Antibody variants against a Streptomyces gas vesicle protein

The surface covered by this binder lay across a helix and the neighbouring β-strands of its target, a gas vesicle protein from Streptomyces. It offered a mixture of aromatic, aliphatic and charged side chains, along with backbone groups available for hydrogen bonding. The binder was an antibody Fv. All structures and outcomes here were predicted computationally, and none was tested by experiment.

Target sequence: MGHDRRRNAAVRTAAVALAARLAELTGIAPRITDEPHAVRIEADVTDAALRRWTELLAVLERGTDYGVTNAPSGQVAWMRIESPRRGPRL

Starting design: VH: EVQLVESGAEVKKPGSSVKVSCKASGYTFNMYNMHWVRQAPGQGLEWMGGIVPALGRAYYAQKFQGRVTITADESTSTAYMELSSLRSEDTAVYYCARGNFSLLGALDVWGQGTTVTVSS VL: QSALTQPASVSGSLGQSVTISCTGTSSNIGGNGIVSWYQQHPGKAPNLMIYETNRRSGVSNRFSGSKSGNTASLTISGLQAEDEADYYCSSRPSSRRYVFGGGTKLTVL

Folding the sequences together gives this model.
């Protein structure tokens, strides 16, 4: 119980830092969503971010995994930051 | 305008290696990814791996992990794929293909293909 | 074995419609999987037609793509002789992975 909250808090803190970098690159605050064992960050791919493509990729590569998807607002980059595993989970 | 031009056909012996080049032109090289896809005679397409040239980071299909090395040289706008320990079943056409971020990573431009024949 | 399952062949008459299926799992088409479709004529490199439900610029509106659950479909309406080709689906579950289907030979009767 306490370990899971601390791991989630640590993952959330890391996600907020990465989200701040994405906001600086894109000019728009990304969306942060909690998942059972991860934090998901979604950032709009703006013209500003495309001009700094290498820096955007370097941030996304810090995640456990990442990709792109379509949304009504345009292209969205997503990344997940998973909690470190310690063994079987229920 | 946008073009990927691959190196010429190769005839190789089993156990050797091949390195195929893919020279890109007509676009900003680091703004796109490069992938390698092969097709054995009469068979389907098989993804081998890709590279993020801006970061020099490559990813490989599990089947090829340990035998394939994908690299890129921004200064010459050229990607390379090297396949080692060749066997007869590696006889195929090898394509480079550009991954387009704006098309959700789809492969929007393809090289003409490089035929690699492995025979004793 | 292909990671994505396509029928080996389909056929249709001129002017009719055909649908080519592409079935995977929740790990490659479901969830985050981005599905694309490629056309390949004999002796030529593949050509991107569809990415998700979008047509590549210059592709006829006779081509449409859809996805539901773990299955994606390519529909070609108003079949023409030049549509006779091999068709491959692909999935991109993330930026680090790419898989192809086994391909479908379309014969126009």
């Amino acid at each position: 119980m306490g370990h899971d909250r601390r791991r989630n808090a640590a993952v959330r803190t890391a996600a907020v830092a990465l989200a701040a970098r994405l906001a600086e690159l894109t000019g728009i605050a990304p969306r942060i969503t909690d998942e059972p064992h991860a934090v998901r960050i979604e950032a709009d791919v703006t013209d500003a971010a495309l001009r700094r493509w290498t820096e955007l990729l370097a941030v996304l590569e810090r995640g456990t995994d990442y990709g792109v998807t379509n949304a009504p607002s345009g292209q969205v980059a997503w990344m997940r930051i998973e909690s470190p595993r310690r063994g079987p989970r229920l | 305008e946008v073009q990927l031009v691959e190196s010429g056909a190769e005839v190789k012996k089993p156990g050797s290696s091949v390195k195929v080049s893919c020279k890109a032109s007509g676009y900003t090289f680091n703004m796109y990814n490069m992938h390698w896809v092969r097709q054995a005679p009469g068979q389907g397409l098989e993804w081998m791996g890709g590279i993020v040239p801006a970061l020099g980071r490559a990813y490989y299909a599990q089947k090829f992990q340990g035998r394939v090395t994908i690299t890129a040289d921004e200064s010459t706008s050229t990607a390379y794929m090297e396949l080692s320990s060749l066997r007869s079943e590696d006889t195929a056409v090898y394509y480079c293909a550009r991954g387009n971020f704006s098309l959700l990573g789809a492969l929007d431009v393809w090289g003409q293909g490089t035929t690699v024949t492995v025979s004793s | 074995q292909s990671a994505l399952t396509q029928p080996a062949s389909v056929s249709g008459s001129l002017g009719q419609s055909v649908t080519i299926s592409c079935t995977g799992t929740s790990s490659n088409i479901g969830g985050n999987g981005i599905v694309s479709w490629y056309q390949q004529h004999p002796g030529k490199a593949p050509n991107l037609m569809i990415y998700e439900t979008n047509r590549r610029s210059g592709v006829s509106n006779r081509f449409s793509g859809s996805k539901s659950g773990n299955t994606a479909s390519l529909t070609i309406s108003g079949l023409q002789a030049e549509d006779e080709a091999d068709y491959y689906c692909s999935s991109r579950p993330s930026s680090r992975r790419y898989v192809f289907g086994g391909g479908t030979k379309l014969t126009v009767l």

Binder residues are marked VH or VL, and unmarked residues belong to the target. Numbering runs sequentially along each chain. Each candidate was made from the working design, the best so far, and compared with it.

VH F101V was flagged as a prediction of far looser binding than the start. In CDR-H3, the phenylalanine had rested against V45, L50, W53 and V68. The candidate could not be placed reliably on the target, but valine was probably too short to span this hydrophobic patch.

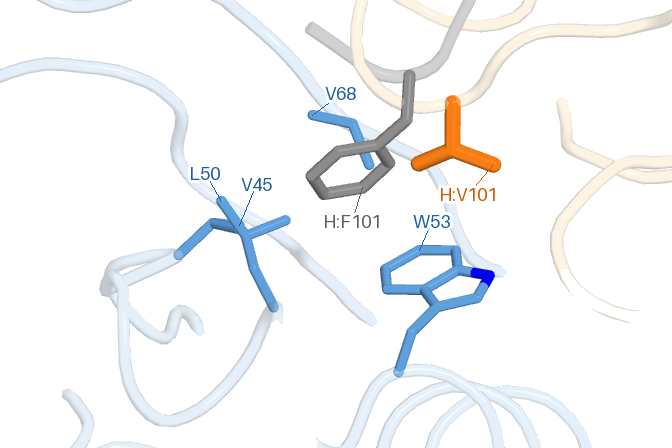
VH F101V near V45, L50, W53 and V68, with the old side chain gray, the new one orange and target residues blue. These views use one predicted model apiece and draw its polar contacts as dashes; some don't hold up in repeat predictions, and the text doesn't count them.

With VH R57Y in place, predicted binding was far weaker. This CDR-H2 arginine had lain against E61 on the helix and formed a salt bridge with it. The new arrangement was uncertain, although a neutral tyrosine could not have replaced the charge pairing.

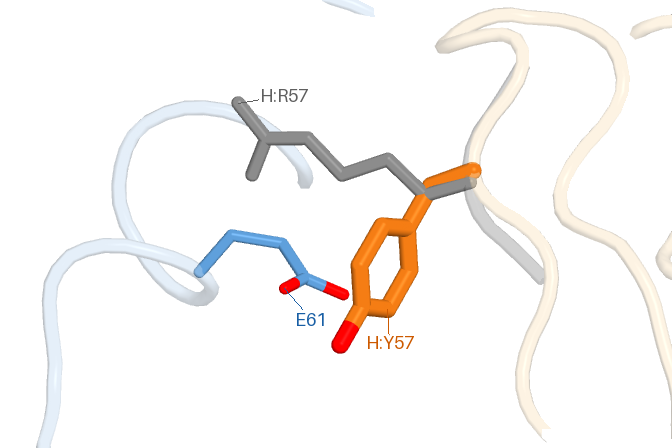
VH R57Y beside E61, laid onto the earlier design's pose.

VH L55W was a large loss for modelled binding. The leucine, also in CDR-H2, had fitted against L57, A58 and E61. No dependable structure emerged, so crowding of the helix by the bulky indole remained only a plausible explanation.

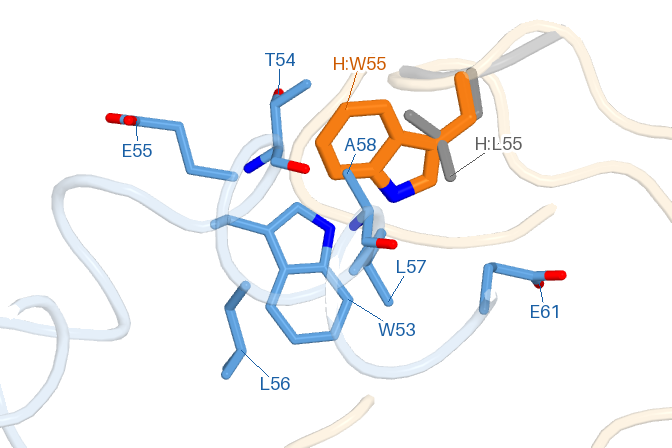
VH L55W near L57, A58 and E61, laid onto the earlier design's pose.

When the binder acquired VH Y59K, the complex was predicted to be far less stable. The tyrosine had contacted E61 and hydrogen-bonded to it. Lysine could in principle pair with glutamate, but its position was unresolved, and the ring's shape may have mattered more than added charge. The start remained the working design.

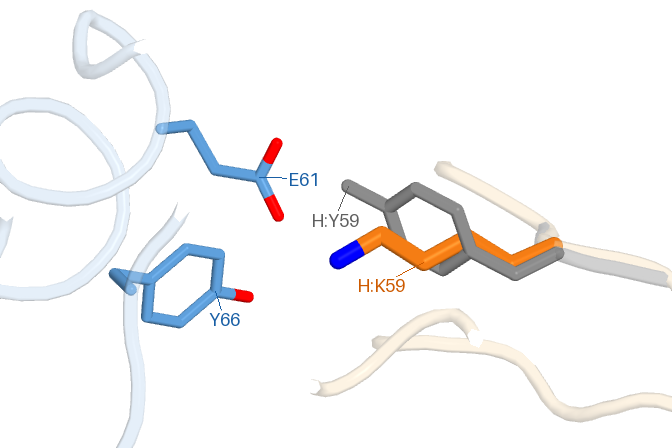
VH Y59K near E61 and Y66, laid onto the earlier design's pose.

VH S102R was flagged as tighter in the prediction. The CDR-H3 serine had made a backbone hydrogen bond to Q75. Arginine kept that bond and also reached L50, suggesting that its long side chain supplied useful packing. This candidate became the working design.

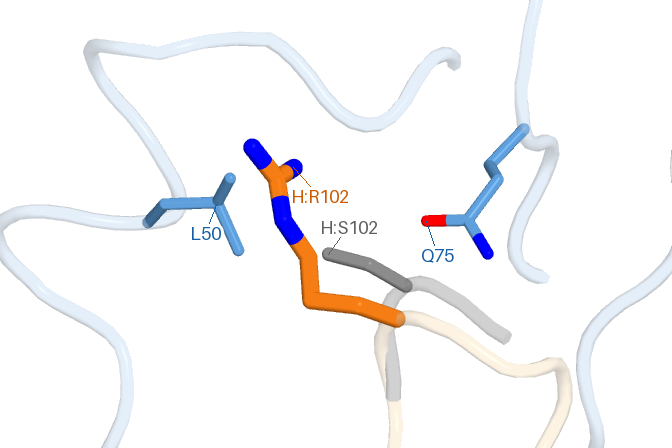
VH S102R with L50 and Q75.

With VH M31F + VL N54L in place, computed binding was about the same. Phenylalanine lay against W53 as methionine had, and either residue at VL 54 only grazed N70. Elsewhere, contacts from VH F101 to L50, VL N32 to R40 and VL R96 to Y66 disappeared without evident net cost. Neither mutation was kept.

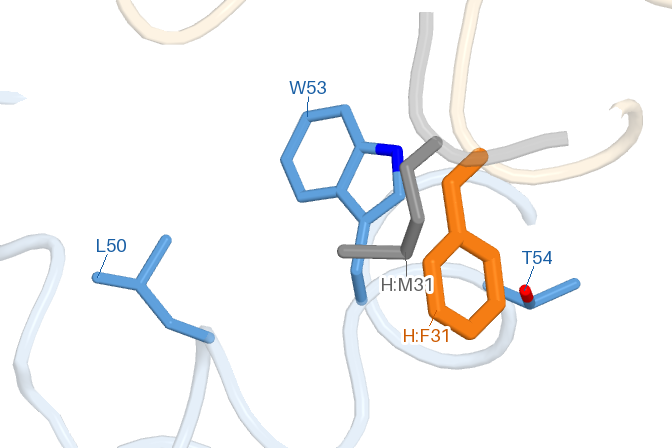
VH M31F with L50, W53 and T54.

VL S94F was predicted to be binding-neutral. In CDR-L3, serine's hydrogen bond to D65 and contact with W78 gave way to ring packing along Y66, G67 and V68. VL R92 gained a salt bridge to D65, while VL S95 lost its backbone pairing with Y66. The exchanges may have cancelled, and serine stayed.

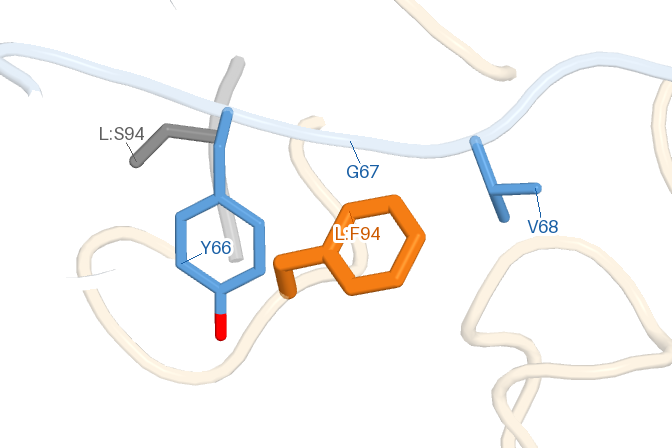
VL S94F with Y66, G67 and V68, the old binder laid onto the new pose.

When the binder acquired VL I34Y, the modelled complex became more stable. The CDR-L1 isoleucine had rested on V68 and T69, whereas tyrosine hydrogen-bonded to W78 and the V68 backbone, something a hydrocarbon side chain cannot do. VH F101 also shifted from V45 and L50 toward L60, Y66 and G67. The mutation joined the working design.

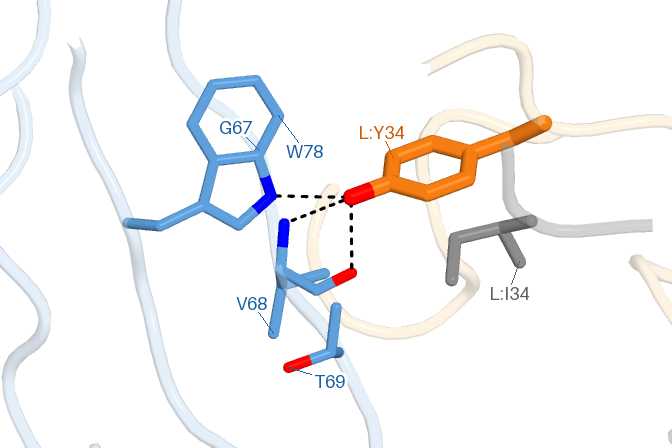
VL I34Y with V68, T69 and W78.

The reversion VH R102S was flagged as far looser in the prediction. Serine retained a hydrogen bond to Q75 but gave up the backbone bond and the packing against L50 and Q75. VH V52 and VH F101 also lost contact with L57 and L60, respectively. Arginine's reach appeared to help seat the heavy chain, and it stayed.

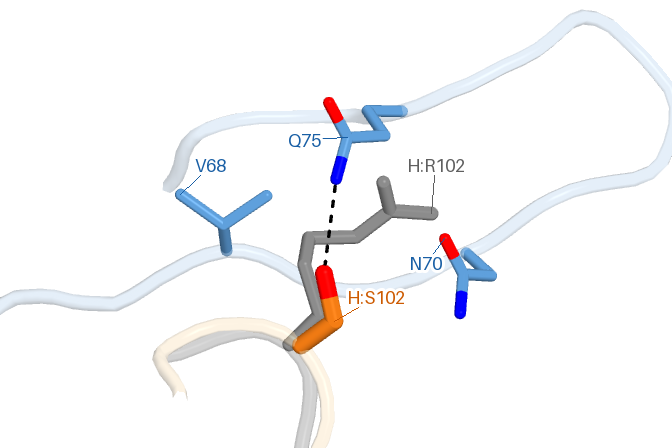
VH R102S with V68, N70 and Q75, the old binder laid onto the new pose.

With VL N32E + VL S95T in place, expected binding was weaker. Glutamate traded asparagine's W78 contact for a salt bridge with R80, but also sat near the negatively charged D65. Threonine kept the Y66 contact and the backbone bond to D65 while losing serine's other hydrogen bond to that residue. Either repulsion or the missing contacts could have been responsible, and the pair was dropped.

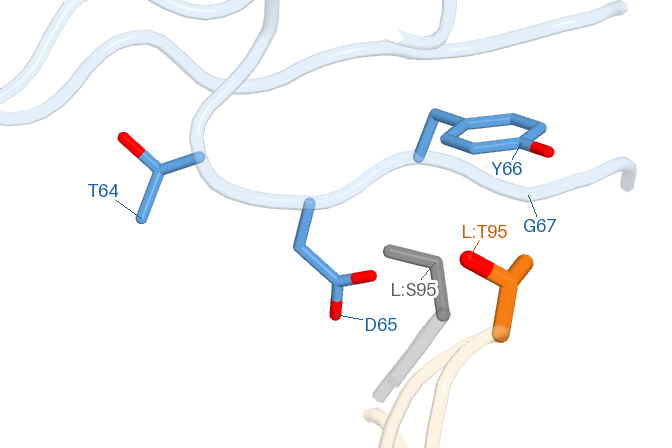
VL S95T with T64, D65, Y66 and G67.

VL Y34Q was a predicted loss for binding. Glutamine still hydrogen-bonded to the V68 backbone but no longer to W78. The backbone bond alone seemed insufficient, and tyrosine was retained.

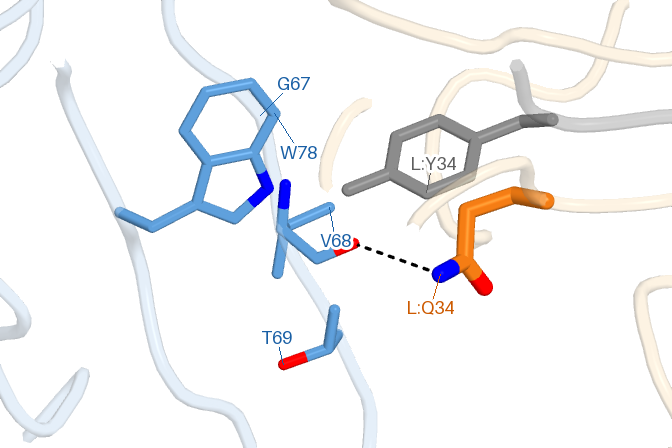
VL Y34Q with V68, T69 and W78.

When the binder acquired VH V52K, the computed complex was about as stable as before. Valine had touched L57, whereas lysine formed a salt bridge with E61 and a hydrogen bond to Y66. Meanwhile VH R57 and VH Y59 each lost a hydrogen bond to E61, so the lysine may simply have competed for a well-occupied partner. It was not adopted.

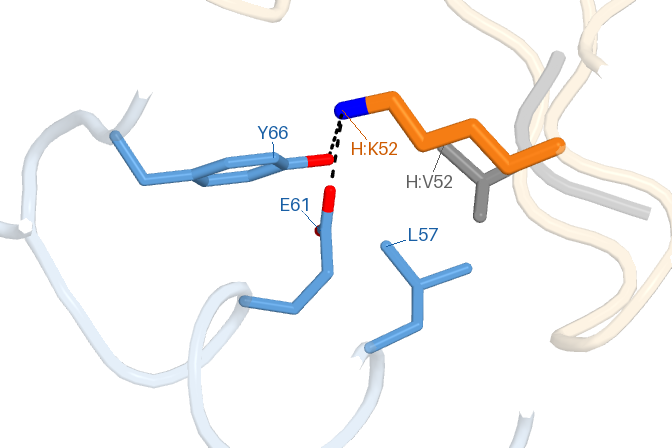
VH V52K with L57, E61 and Y66.

VL Y34R was flagged as indistinguishable from the working design in predicted binding. In place of tyrosine's bonds to V68 and W78, arginine bonded to the Y66 backbone, lay against W78 and paired with D65. It apparently offered another way to engage both the strand and the tryptophan, but was not carried forward.

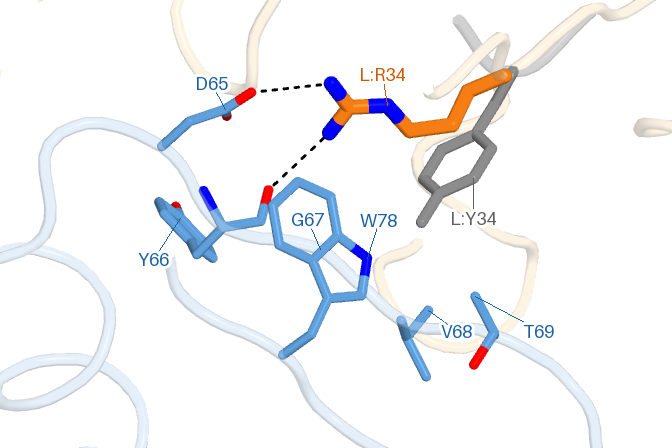
VL Y34R with D65, Y66, V68 and W78.

With VH R102S + VH L104K in place, modelled binding was far weaker. Serine lost the L50 contact and only brushed Q75, while lysine replaced leucine's packing against V68 with glancing contacts along V68, T69 and N70. Because VH R102S had been very costly alone, the lysine's share could not be judged. Both were discarded.

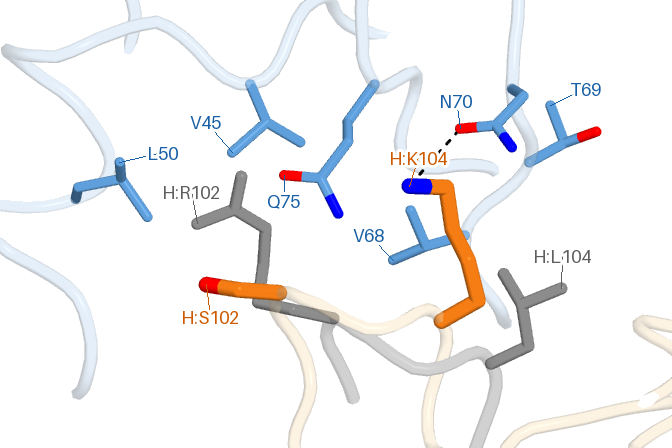
VH R102S + VH L104K with L50, V68, T69, N70 and Q75.

VL P93V + VL S94T was a gain for predicted binding. Both original residues had only skimmed D65. Valine did likewise, but threonine settled against it, and VL R92 gained a salt bridge there. On the helix, VH N30 regained a backbone bond to W53 and VH L55 its contact with L57, although VH A54 left T54. CDR-L3 may have seated better, but neither mutation could be credited alone. Both entered the working design.

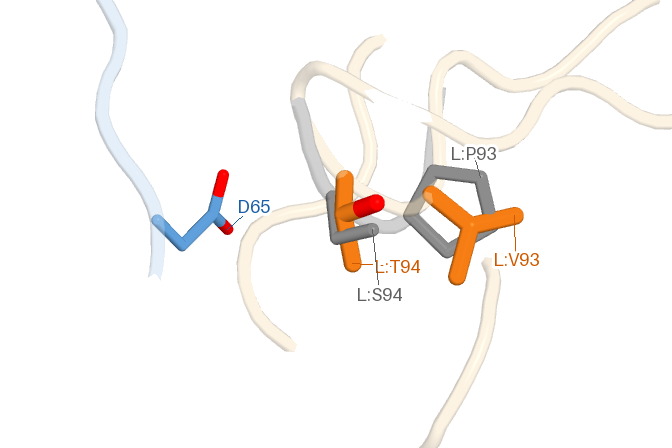
VL P93V + VL S94T beside D65.

When the binder acquired VH M31F alone, the complex was expected to be about as stable as before. Phenylalanine preserved the W53 contact, reached T54 and made a backbone bond to W53. However, VH N30 lost its own bond to W53 and VH L55 left L57, suggesting an even trade. Methionine stayed.

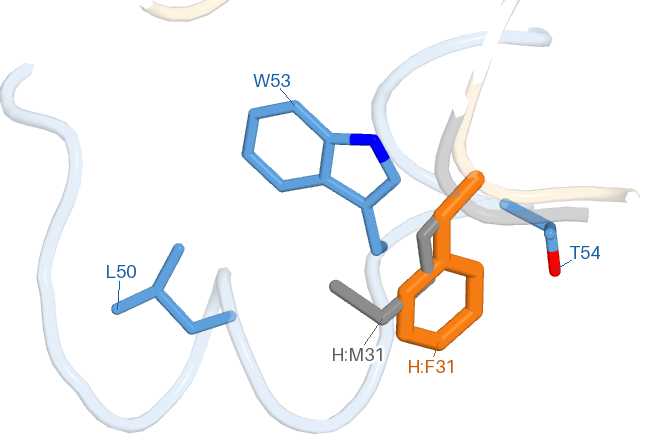
VH M31F with L50, W53 and T54.

VL Y34F was flagged as looser in the prediction. Phenylalanine lay against W78, but without the hydroxyl it made neither of tyrosine's hydrogen bonds. This pointed to the polar tip as an important part of tyrosine's contribution, and the working design was unchanged.

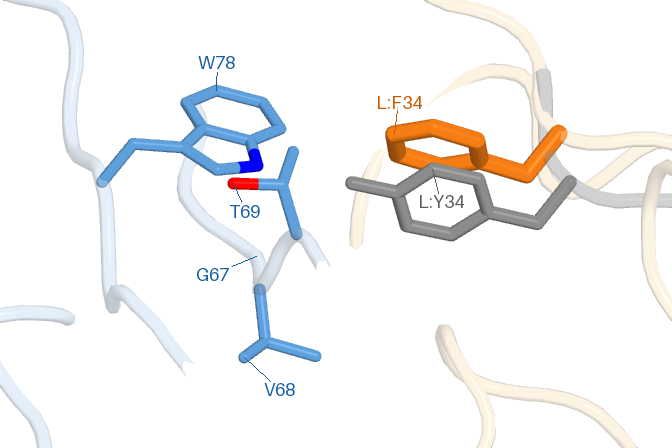
VL Y34F with V68, T69 and W78.

With VH L104Q in place, computed binding was about the same. Leucine's packing against V68 became a hydrogen bond to that residue's backbone, and several heavy-chain contacts along the helix rearranged. The site seemed to accept either kind of interaction, and leucine was retained.

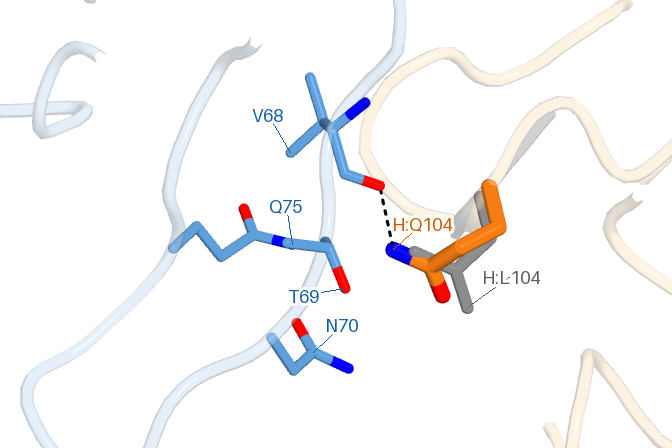
VH L104Q with V68, T69, N70 and Q75.

The best design overall carried VH S102R + VL I34Y + VL P93V + VL S94T. It ranked far above the start in predicted binding, and its interface was modelled with confidence.

Final design: VH: EVQLVESGAEVKKPGSSVKVSCKASGYTFNMYNMHWVRQAPGQGLEWMGGIVPALGRAYYAQKFQGRVTITADESTSTAYMELSSLRSEDTAVYYCARGNFRLLGALDVWGQGTTVTVSS VL: QSALTQPASVSGSLGQSVTISCTGTSSNIGGNGYVSWYQQHPGKAPNLMIYETNRRSGVSNRFSGSKSGNTASLTISGLQAEDEADYYCSSRVTSRRYVFGGGTKLTVL

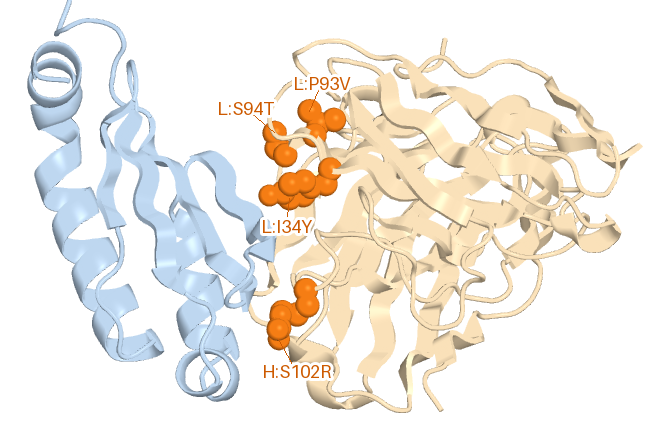
The whole final complex, with the target pale blue, the binder pale orange and side chains that differ from the start as orange spheres.

The predictions favored a large hydrophobic side chain between the target's helix and strand, supplied by VH F101 against W53, L60, Y66, G67 and V68. Next to it, they favored the long arginine at VH 102, spanning L50 and Q75. Along the helix, they preferred leucine at VH 55, arginine at VH 57 and tyrosine at VH 59, although the final contacts did not explain that tyrosine's role. E61 took salt bridges from both VH R57 and VL R96.

On the strands, the predictions favored a residue at VL 34 that both hydrogen-bonded to the backbone and engaged W78, as tyrosine and arginine did and isoleucine, glutamine and phenylalanine did not. Around D65, they favored VL V93 and VL T94 together, flanked by polar contacts from VL R92 and VL S95. VH 31, VH 52 and VH 104 each tolerated an alternative without benefit. The changes to avoid were shrinking VH 101 or VH 102, placing tryptophan at VH 55 or lysine at VH 59, removing the charge at VH 57 and, less certainly, bringing an acidic side chain close to D65.